The target is a bacterial glutaredoxin domain-containing protein.

Target sequence: MSELLYITAEDCHLCEHSRTVLDQLGIERRELNVDSDDAMALAARGIPLSFLPVLTDGERVFAYGRFSAKRLAAELGIS

Starting antibody, with heavy (H:) and light (L:) chains each numbered sequentially: VH: QVQLVESGGGVVQPGGSLRLSCAASGFTLGDNFMHWVRQVPGKGLEWVAIIPDPDDWKYYADSVQGRFTISRDNSKKTLFLRMNSLRAEDTAVYYCAKTEPTLWAMLYWGQGTLVTVSS VL: DIQMTQSPSTLSASVGDRVTITCRASQGVSKLLAWYQQKPGKAPKLLIYKGTSLQSGVPSRFSGSGSGTEFTLTITSLQPEDFATYYCQQPIYFMTFGQGTKVEIK

Here is the predicted structure of the unmutated complex.
């Protein structure tokens, strides 16, 4: 299973809100700062990181901004 | 060469509806984050809506939530903004814009189309 | 929503002046701040992205600095074509523009 990446920034209030949604759904992920080399490599491949936070597997975006538990569960196939 | 051309602006009464179009060329519309941004004449820029990728995640500014719908037709290479329940404060020039992901910025903008909500 | 506050709102200057415009974000935006120039009747034009990076074709008299919550756009020798309105914009929490800074001829 591809690793999920949660792209954030420091002092990000939406990141705090959406992290709660990820925790609520039990979603394992690696958290990356938007300024990190790994996040910059994602952007260079065309992954849109302009609307933090972003949840991606490096090929598609599953959610961005203020996450909805219902919508995200549907995107990830979680009942 | 990326080009964006808005159309569909006009005069409409309060409570009315209007659909704006943005003709896109020089890139694949469905693979790109597209926005609507508006500007009241003589005032500043206000972001309105985003449609990020083909999975139809859509977000709106609080001021238009529930009244406006962003959409696209990839086969016609056209972005849309359907505006319902229009109010006087929706009077503005409406721009479509494309994010350039490696820049974290809107590099490409259309020329704008004017919407006037007036009785 | 995040607030972006520009100072000053209006600035009077002469050709050749050094001009500084500031932008304050209500939350940290890392280095991910853009500056746009807009002339009447035209769409905005990107000048600076990621706080300090100059967009292709933009004259070197424009520069950006700052990170986190405080950012500055500087024009080191104002030219006649630089009289315009300037906007900062953060791309991290949806999109928010500053209210604009109009640079007028003195």
């Amino acid at each position: 299973m591809s690793e999920l990446l949660y792209i954030t920034a420091e002092d990000c209030h939406l990141c705090e809100h959406s992290r709660t949604v990820l925790d609520q759904l039990g979603i394992e992920r690696r958290e990356l700062n938007v300024d990190s080399d790994d996040a910059m490599a994602l952007a260079a491949r065309g992954i849109p990181l302009s609307f933090l936070p972003v949840l991606t597997d490096g090929e598609r975006v599953f959610a961005y901004g203020r996450f909805s538990a219902k919508r995200l569960a549907a995107e990830l196939g979680i009942s | 060469q990326v080009q964006l051309v808005e159309s569909g602006g006009g005069v409409v009464q309060p409570g009315g509806s209007l659909r704006l179009s943005c003709a896109a060329s020089g890139f694949t519309l469905g693979d790109n984050f597209m926005h609507w941004v508006r500007q009241v004449p003589g005032k500043g820029l206000e972001w309105v809506a985003i449609i990020p990728d083909p999975d139809d995640w859509k977000y709106y500014a609080d001021s238009v939530q529930g009244r406006f719908t962003i959409s696209r037709d990839n086969s016609k290479k056209t972005l849309f903004l359907r505006m319902n329940s229009l109010r006087a404060e929706d009077t503005a020039v409406y721009y479509c814009a494309k994010t350039e992901p490696t820049l974290w910025a809107m590099l490409y903008w259309g020329q704008g189309t004017l919407v006037t909500v007036s009785s | 929503d995040i607030q972006m506050t520009q100072s000053p709102s209006t600035l009077s200057a002469s050709v050749g002046d050094r001009v500084t415009i500031t932008c304050r974000a209500s939350q940290g935006v890392s280095k991910l701040l853009a500056w746009y120039q807009q002339k009447p009747g035209k769409a905005p034009k990107l000048l600076i992205y990621k706080g300090t990076s100059l967009q292709s074709g933009v004259p070197s008299r424009f520069s950006g600095s700052g990170s986190g919550t405080e950012f500055t756009l500087t024009i080191t020798s104002l030219q006649p074509e630089d009289f315009a309105t300037y906007y900062c914009q953060q791309p991290i929490y949806f999109m928010t523009f500053g209210q604009g800074t109009k640079v007028e001829i003195k």

All structures and binding outcomes here come from computation, and none has been measured in an experiment.

## Round 1: H:P52I and H:T99S

Together, H:P52I and H:T99S are predicted to leave binding essentially unchanged. In CDR-H2, H:P52 rests against the target's Y64 (target residues carry no prefix), and isoleucine extends this contact to P48 and F51. In CDR-H3, serine gives up the faint contact of H:T99 with S50. The backbone hydrogen bond from H:D56 to R71 and the contact of L:F94 with L14 also disappear, so gains and losses may cancel. The starting design remains the parent sequence.

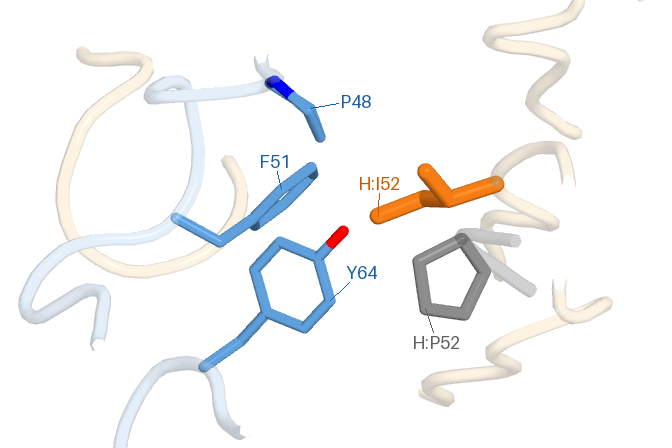
H:P52I is shown near P48, F51 and Y64, with the old side chain gray, the new one orange and target residues blue. Throughout, dashed lines are the polar contacts of just the one model drawn; the text goes by what most predictions agree on, which may be fewer bonds.

## Round 2: H:W57F and L:F94G

The pair H:W57F and L:F94G is predicted to boost binding. H:W57 hydrogen-bonds to the F62 backbone and spreads across F62, A63, Y64, R71 and E75, whereas phenylalanine sits against V61 and Y64. In CDR-L3, glycine trades the L14 contact for a backbone-to-backbone hydrogen bond with S50.

The antibody shifts, bringing H:F33 to G46, H:T102 to A44, and H:P52 from Y64 to P48, while H:D56 releases R71 and H:W104 leaves S50. Removing bulk may let it settle closer to the G46–L52 loop, though neither mutation can be credited separately. Both enter the parent sequence.

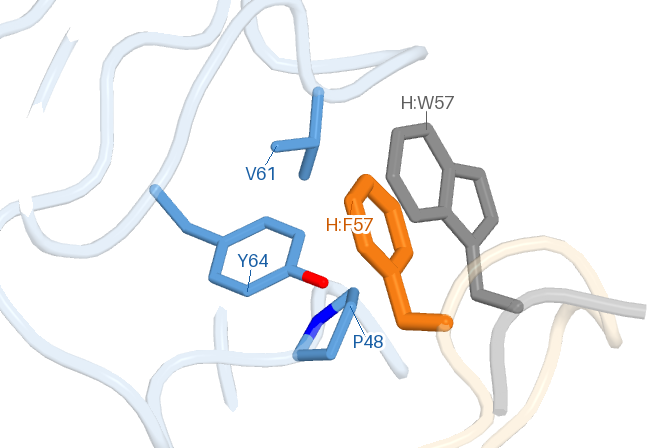
H:W57F is shown with P48, V61 and Y64, the old binder laid onto the new pose.

## Round 3: L:P91D

Binding is predicted to diminish with L:P91D. The CDR-L3 proline only grazes L49 and S50, while aspartate lies against S50 and hydrogen-bonds to it. However, the pose moves: H:F57 exchanges V61 for R71, H:F33 loses G46, and H:P52 loses P48. The new hydrogen bond apparently cannot pay for the disturbed packing, so proline stays.

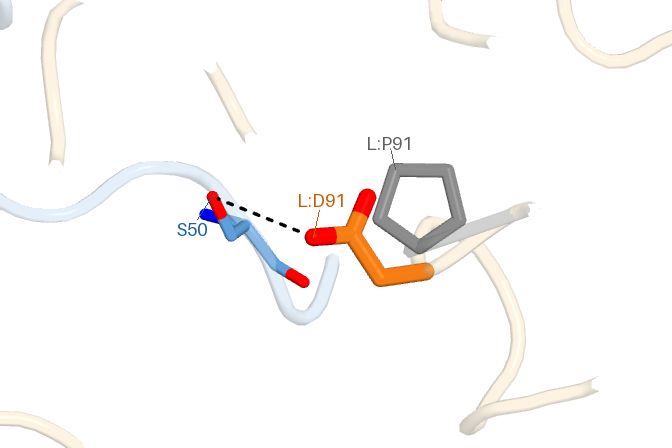
L:P91D appears beside S50, with the old binder laid onto the new pose.

## Round 4: L:G28E and L:K31N

Combining L:G28E and L:K31N is predicted to diminish binding sharply. These CDR-L1 positions lie at the edge of the interface, L:G28 near E10 and L:K31 near D35. The variant cannot be placed reliably, so its contacts are unknown. Adding a negative charge and removing a positive one beside acidic target residues is a plausible cause. Neither mutation is kept.

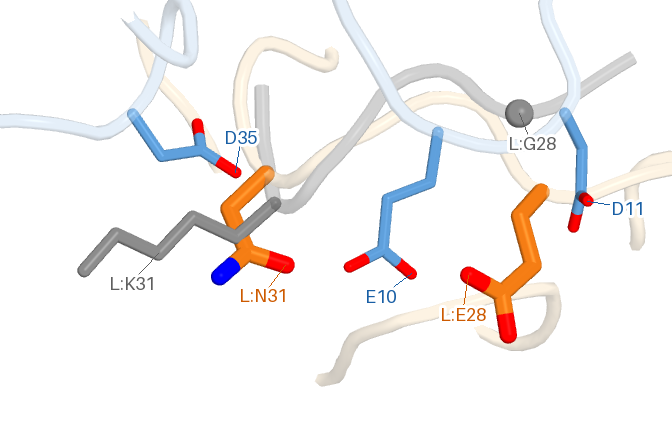
L:G28E and L:K31N are drawn with E10, D11 and D35.

## Round 5: H:Y59F and L:G94Q

H:Y59F with L:G94Q is predicted to diminish binding. Phenylalanine preserves the CDR-H2 tyrosine's contacts with F51 and Y64. Glutamine, in contrast, loses the backbone hydrogen bond to S50 and merely brushes F51. Heavy-chain contacts with G46, P48 and V61 also go. This suggests that a side chain at L:94 hinders the close approach, although the pairing prevents firm attribution. The parent sequence stands.

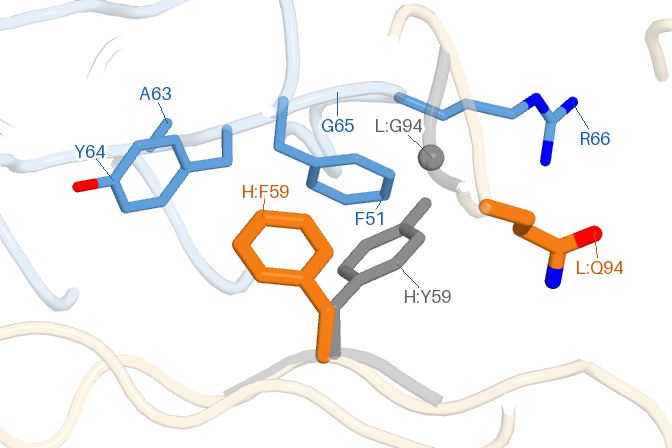
H:Y59F and L:G94Q are shown with F51 and A63–R66, the old binder laid onto the new pose.

## Round 6: H:F57Y and L:G28V

H:F57Y and L:G28V together are predicted to diminish binding greatly, and both are discarded. In the parent sequence, H:F57 lies against V61 and Y64, and L:G28 is just within reach of E10. No dependable bound arrangement emerges for the variant. The added hydroxyl might suit the nonpolar patch poorly, or valine might restrict a backbone that needs glycine. The latter would also fit round 4.

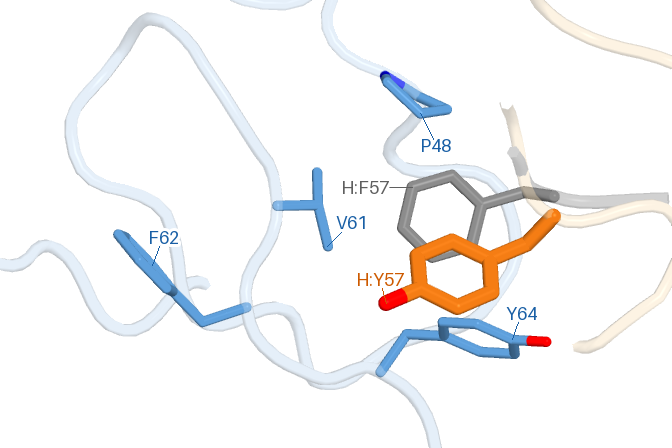
H:F57Y is shown with P48, V61, F62 and Y64, the variant laid onto the earlier pose.

## Round 7: H:F57L and L:I92V

Predicted binding holds about steady with H:F57L and L:I92V. Leucine keeps V61 but loses Y64. In CDR-L3, valine loses V34 but retains both the packing and the backbone hydrogen bond with L52, while L:Q27 gains contact with H13. Slightly smaller hydrophobic side chains thus seem tolerable at both positions. With no clear gain, the parent sequence is retained.

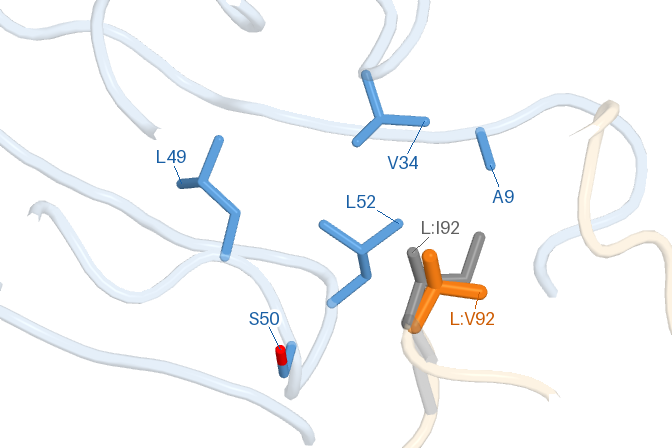
L:I92V is drawn among A9, V34, L49, S50 and L52.

## Round 8: L:K31P

On its own, L:K31P is predicted to diminish binding severely. The lysine makes only glancing contact with D35, yet the proline variant has no trustworthy docked structure. Proline removes a positive charge, as asparagine does in round 4, and also constrains the CDR-L1 backbone. Either effect could matter, so slight contact does not make a position free to change. Lysine stays.

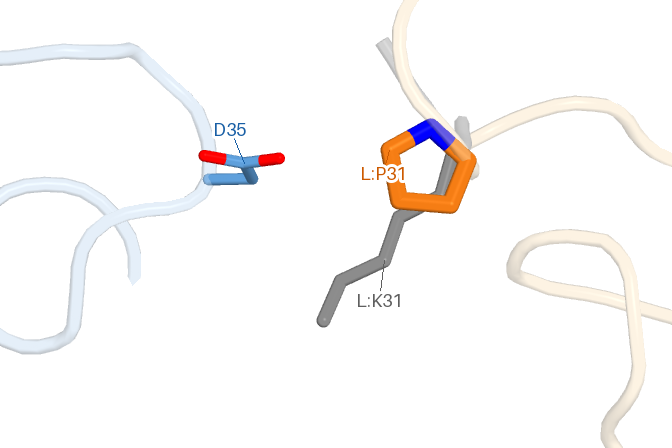
L:K31P appears near D35, with the variant laid onto the earlier pose.

## Round 9: L:Y93D and L:G94S

With L:Y93D and L:G94S, binding is predicted to diminish steeply. In the parent sequence, L:Y93 covers C12 and L52, and L:G94 bonds to the S50 backbone. The variant's position on the target is too uncertain to read contacts. Aspartate would put a charge against a nonpolar patch, and serine could crowd the backbone pairing. Both are dropped.

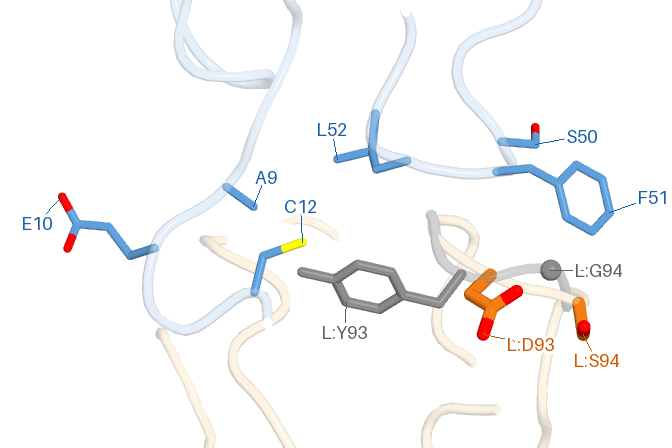
L:Y93D and L:G94S are shown with A9, E10, C12 and S50–L52, the variant laid onto the earlier pose.

## Round 10: H:W104L and L:Q27H

The combination of H:W104L and L:Q27H is predicted to diminish binding. The CDR-H3 tryptophan spans V34, M40, A43 and L49, whereas leucine only skims V34, M40 and L49. Histidine in CDR-L1 turns a loose approach to D11–H13 into packing and a hydrogen bond with H13. The loss of the broad hydrophobic ring probably outweighs that local gain, and neither mutation is adopted.

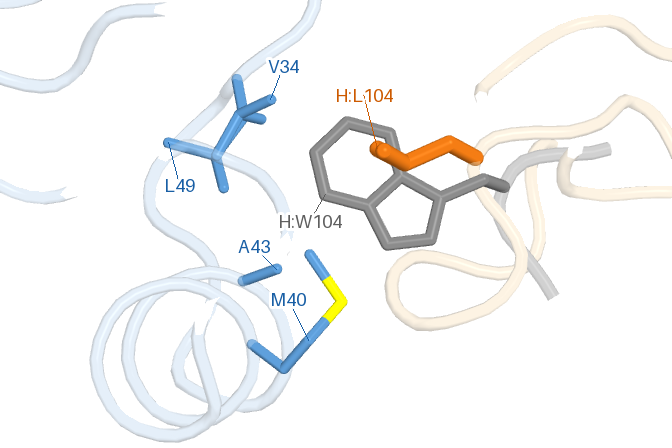
H:W104L is drawn with V34, M40, A43 and L49.

## Round 11: H:P52T and H:Y59V

Introducing H:P52T and H:Y59V is predicted to boost binding. Threonine meets P48 just as proline does, and valine keeps the tyrosine's partners, F51 and Y64. The contacts therefore do not explain the gain. These compact, β-branched residues may suit the shape of CDR-H2 better, but their separate effects are unknown. Both join the parent sequence.

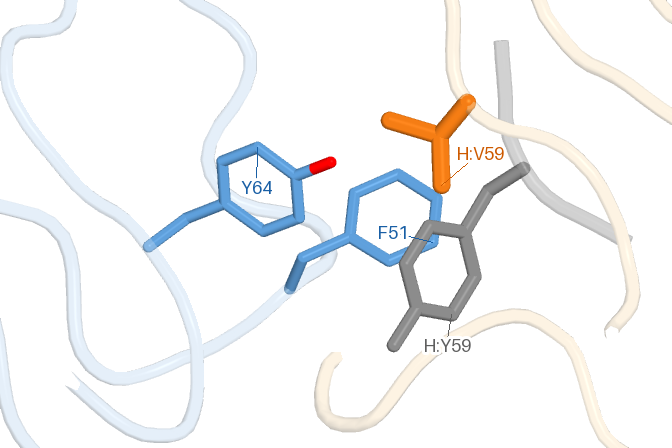
H:Y59V is shown beside F51 and Y64.

## Round 12: L:L32V and L:Y93L

Pairing L:L32V with L:Y93L is predicted to diminish binding substantially. In CDR-L1, the shorter valine loses V34 and only brushes D35. Leucine at L:93 holds L52 but no longer covers C12. Although L:I92 picks up V34, H:W104 loses M40. Both replacements are hydrophobic, so reach and shape probably matter here as well as polarity. The parent sequence is unchanged.

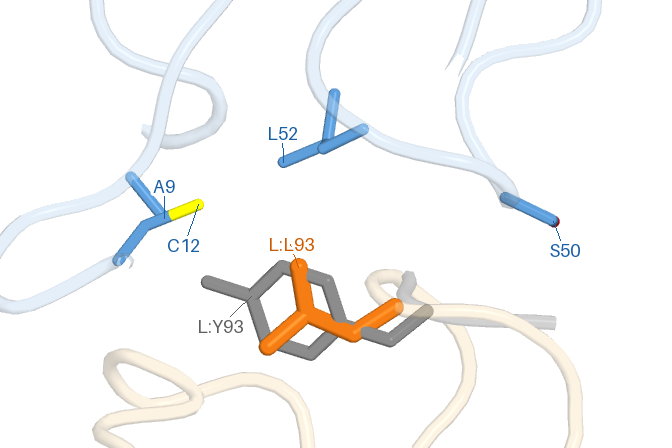
L:Y93L appears with A9, C12, S50 and L52.

## Round 13: L:M95F

The single mutation L:M95F is predicted to boost binding strongly. In the parent sequence, this CDR-L3 methionine hardly reaches S50, while phenylalanine presses against both S50 and F51. A rigid aromatic ring likely fills this space better than a flexible chain. CDR-L1 also engages more closely, with L:Q27 resting on H13 and the L:G28 backbone hydrogen-bonding to D11. L:M95F is carried forward.

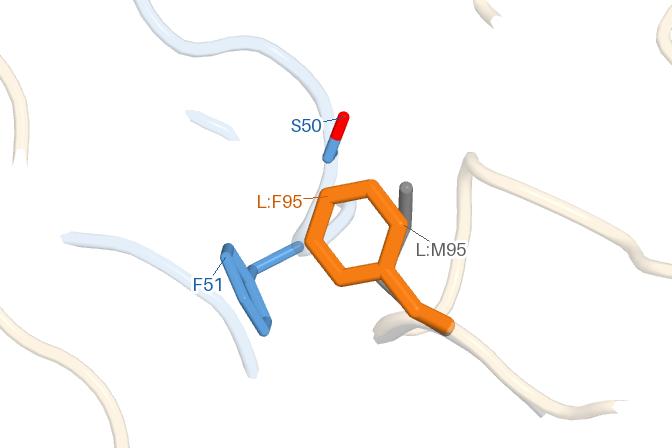
L:M95F is drawn next to S50 and F51.

## Round 14: H:D55H and H:F57T

Binding is predicted to diminish when H:D55H accompanies H:F57T. Histidine lies against R60, which the CDR-H2 aspartate only approaches, but gives up a complementary negative charge. H:F57 by now contacts P48, F51, V61 and Y64, and threonine retains only Y64. The smaller, more polar residue probably leaves this hydrophobic patch underfilled. Neither change is kept.

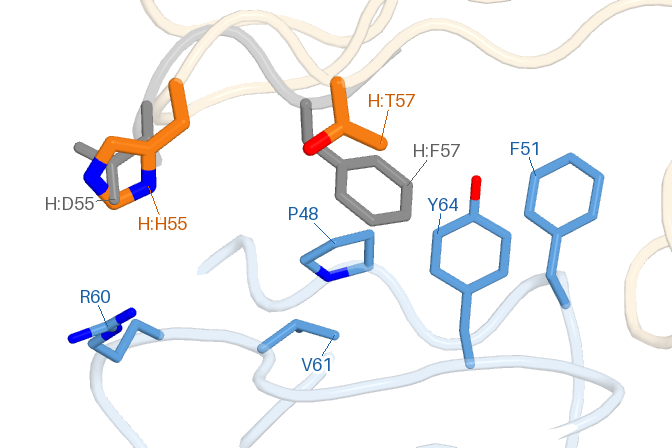
H:F57T and H:D55H are shown with P48, F51, R60, V61 and Y64.

## Round 15: H:F57D and L:Y93F

H:F57D plus L:Y93F is predicted to diminish binding. Aspartate makes no lasting contact with the patch that H:F57 covers, while phenylalanine at L:93 preserves C12 and L52. L:I92 gains V34, but L:Q27 lets go of H13 and L:G28 loses its bond to D11. The charge at H:57 is the likelier cause, though the missing tyrosine hydroxyl may contribute. The parent sequence stays as it is.

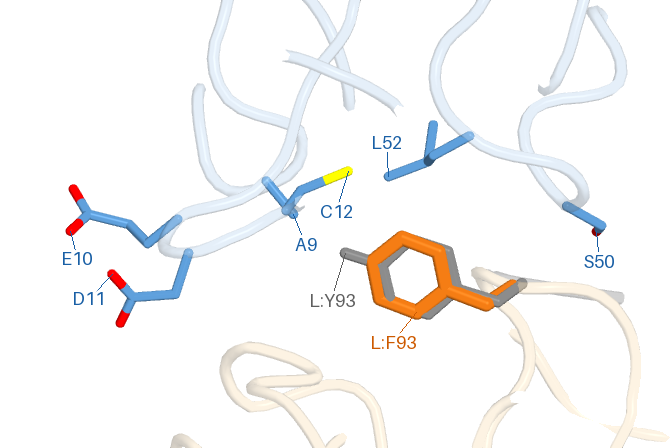
L:Y93F is drawn with A9–C12, S50 and L52.

## Round 16: H:K58F and L:F95T

Together, H:K58F and L:F95T are predicted to diminish binding markedly. At H:58 in CDR-H2, either side chain only grazes Y64. Threonine at L:95 loses both S50 and F51. The backbone hydrogen bonds from L:P91 to S50 and L:G28 to D11 vanish too, as does the H:F57 contact with V61. Given round 13, removing the L:95 ring is the likely cause. Both mutations are set aside.

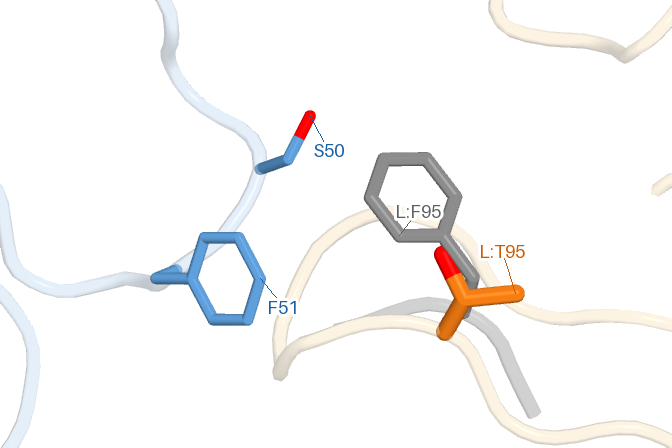
L:F95T is shown beside S50 and F51.

## What this target wants from a binder

The best design, from round 13, carries H:P52T, H:W57F, H:Y59V, L:F94G and L:M95F. It is predicted to bind far better than the starting antibody.

Final sequence: VH: QVQLVESGGGVVQPGGSLRLSCAASGFTLGDNFMHWVRQVPGKGLEWVAIITDPDDFKVYADSVQGRFTISRDNSKKTLFLRMNSLRAEDTAVYYCAKTEPTLWAMLYWGQGTLVTVSS VL: DIQMTQSPSTLSASVGDRVTITCRASQGVSKLLAWYQQKPGKAPKLLIYKGTSLQSGVPSRFSGSGSGTEFTLTITSLQPEDFATYYCQQPIYGFTFGQGTKVEIK

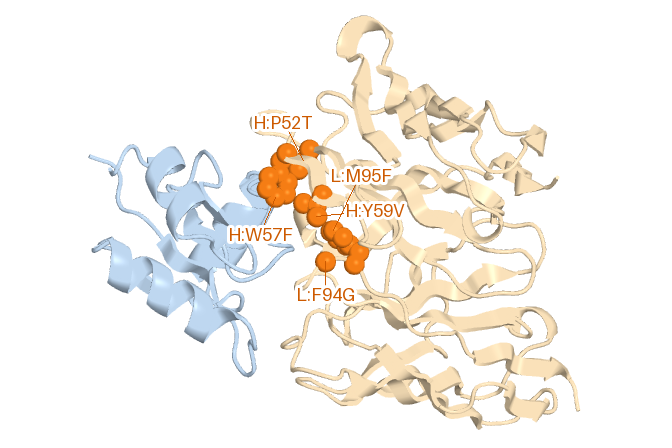
The final complex is shown with the target pale blue, the binder pale orange and side chains that differ from the start as orange spheres.

The predictions favor hydrophobic coverage of the G46–L52 loop and its neighbors. Phenylalanine at L:95, against S50 and F51, gives the clearest individual gain. H:57 suits a sizable nonpolar residue facing P48, F51, V61 and Y64, flanked by compact H:T52 and H:V59. Tryptophan at H:104 spans V34, M40, A43 and L49, leucine at L:32 reaches V34 and M40, and an aromatic ring at L:93 covers C12 and L52.

They also favor close backbone pairing, with L:P91 and L:G94 bonding to S50 and L:I92 to L52. At the polar edge, L:Q27, L:G28 and L:S30 bond to H13, D11 and D35, respectively, and L:K31 is best retained.

The models argue against aspartate at H:57, L:91 or L:93, proline at L:31, replacing the glycines at L:28 and L:94, and shrinking the main hydrophobic anchors. Most of this evidence comes from paired mutations, so only the effects of L:P91D, L:K31P and L:M95F are established individually within the predictions.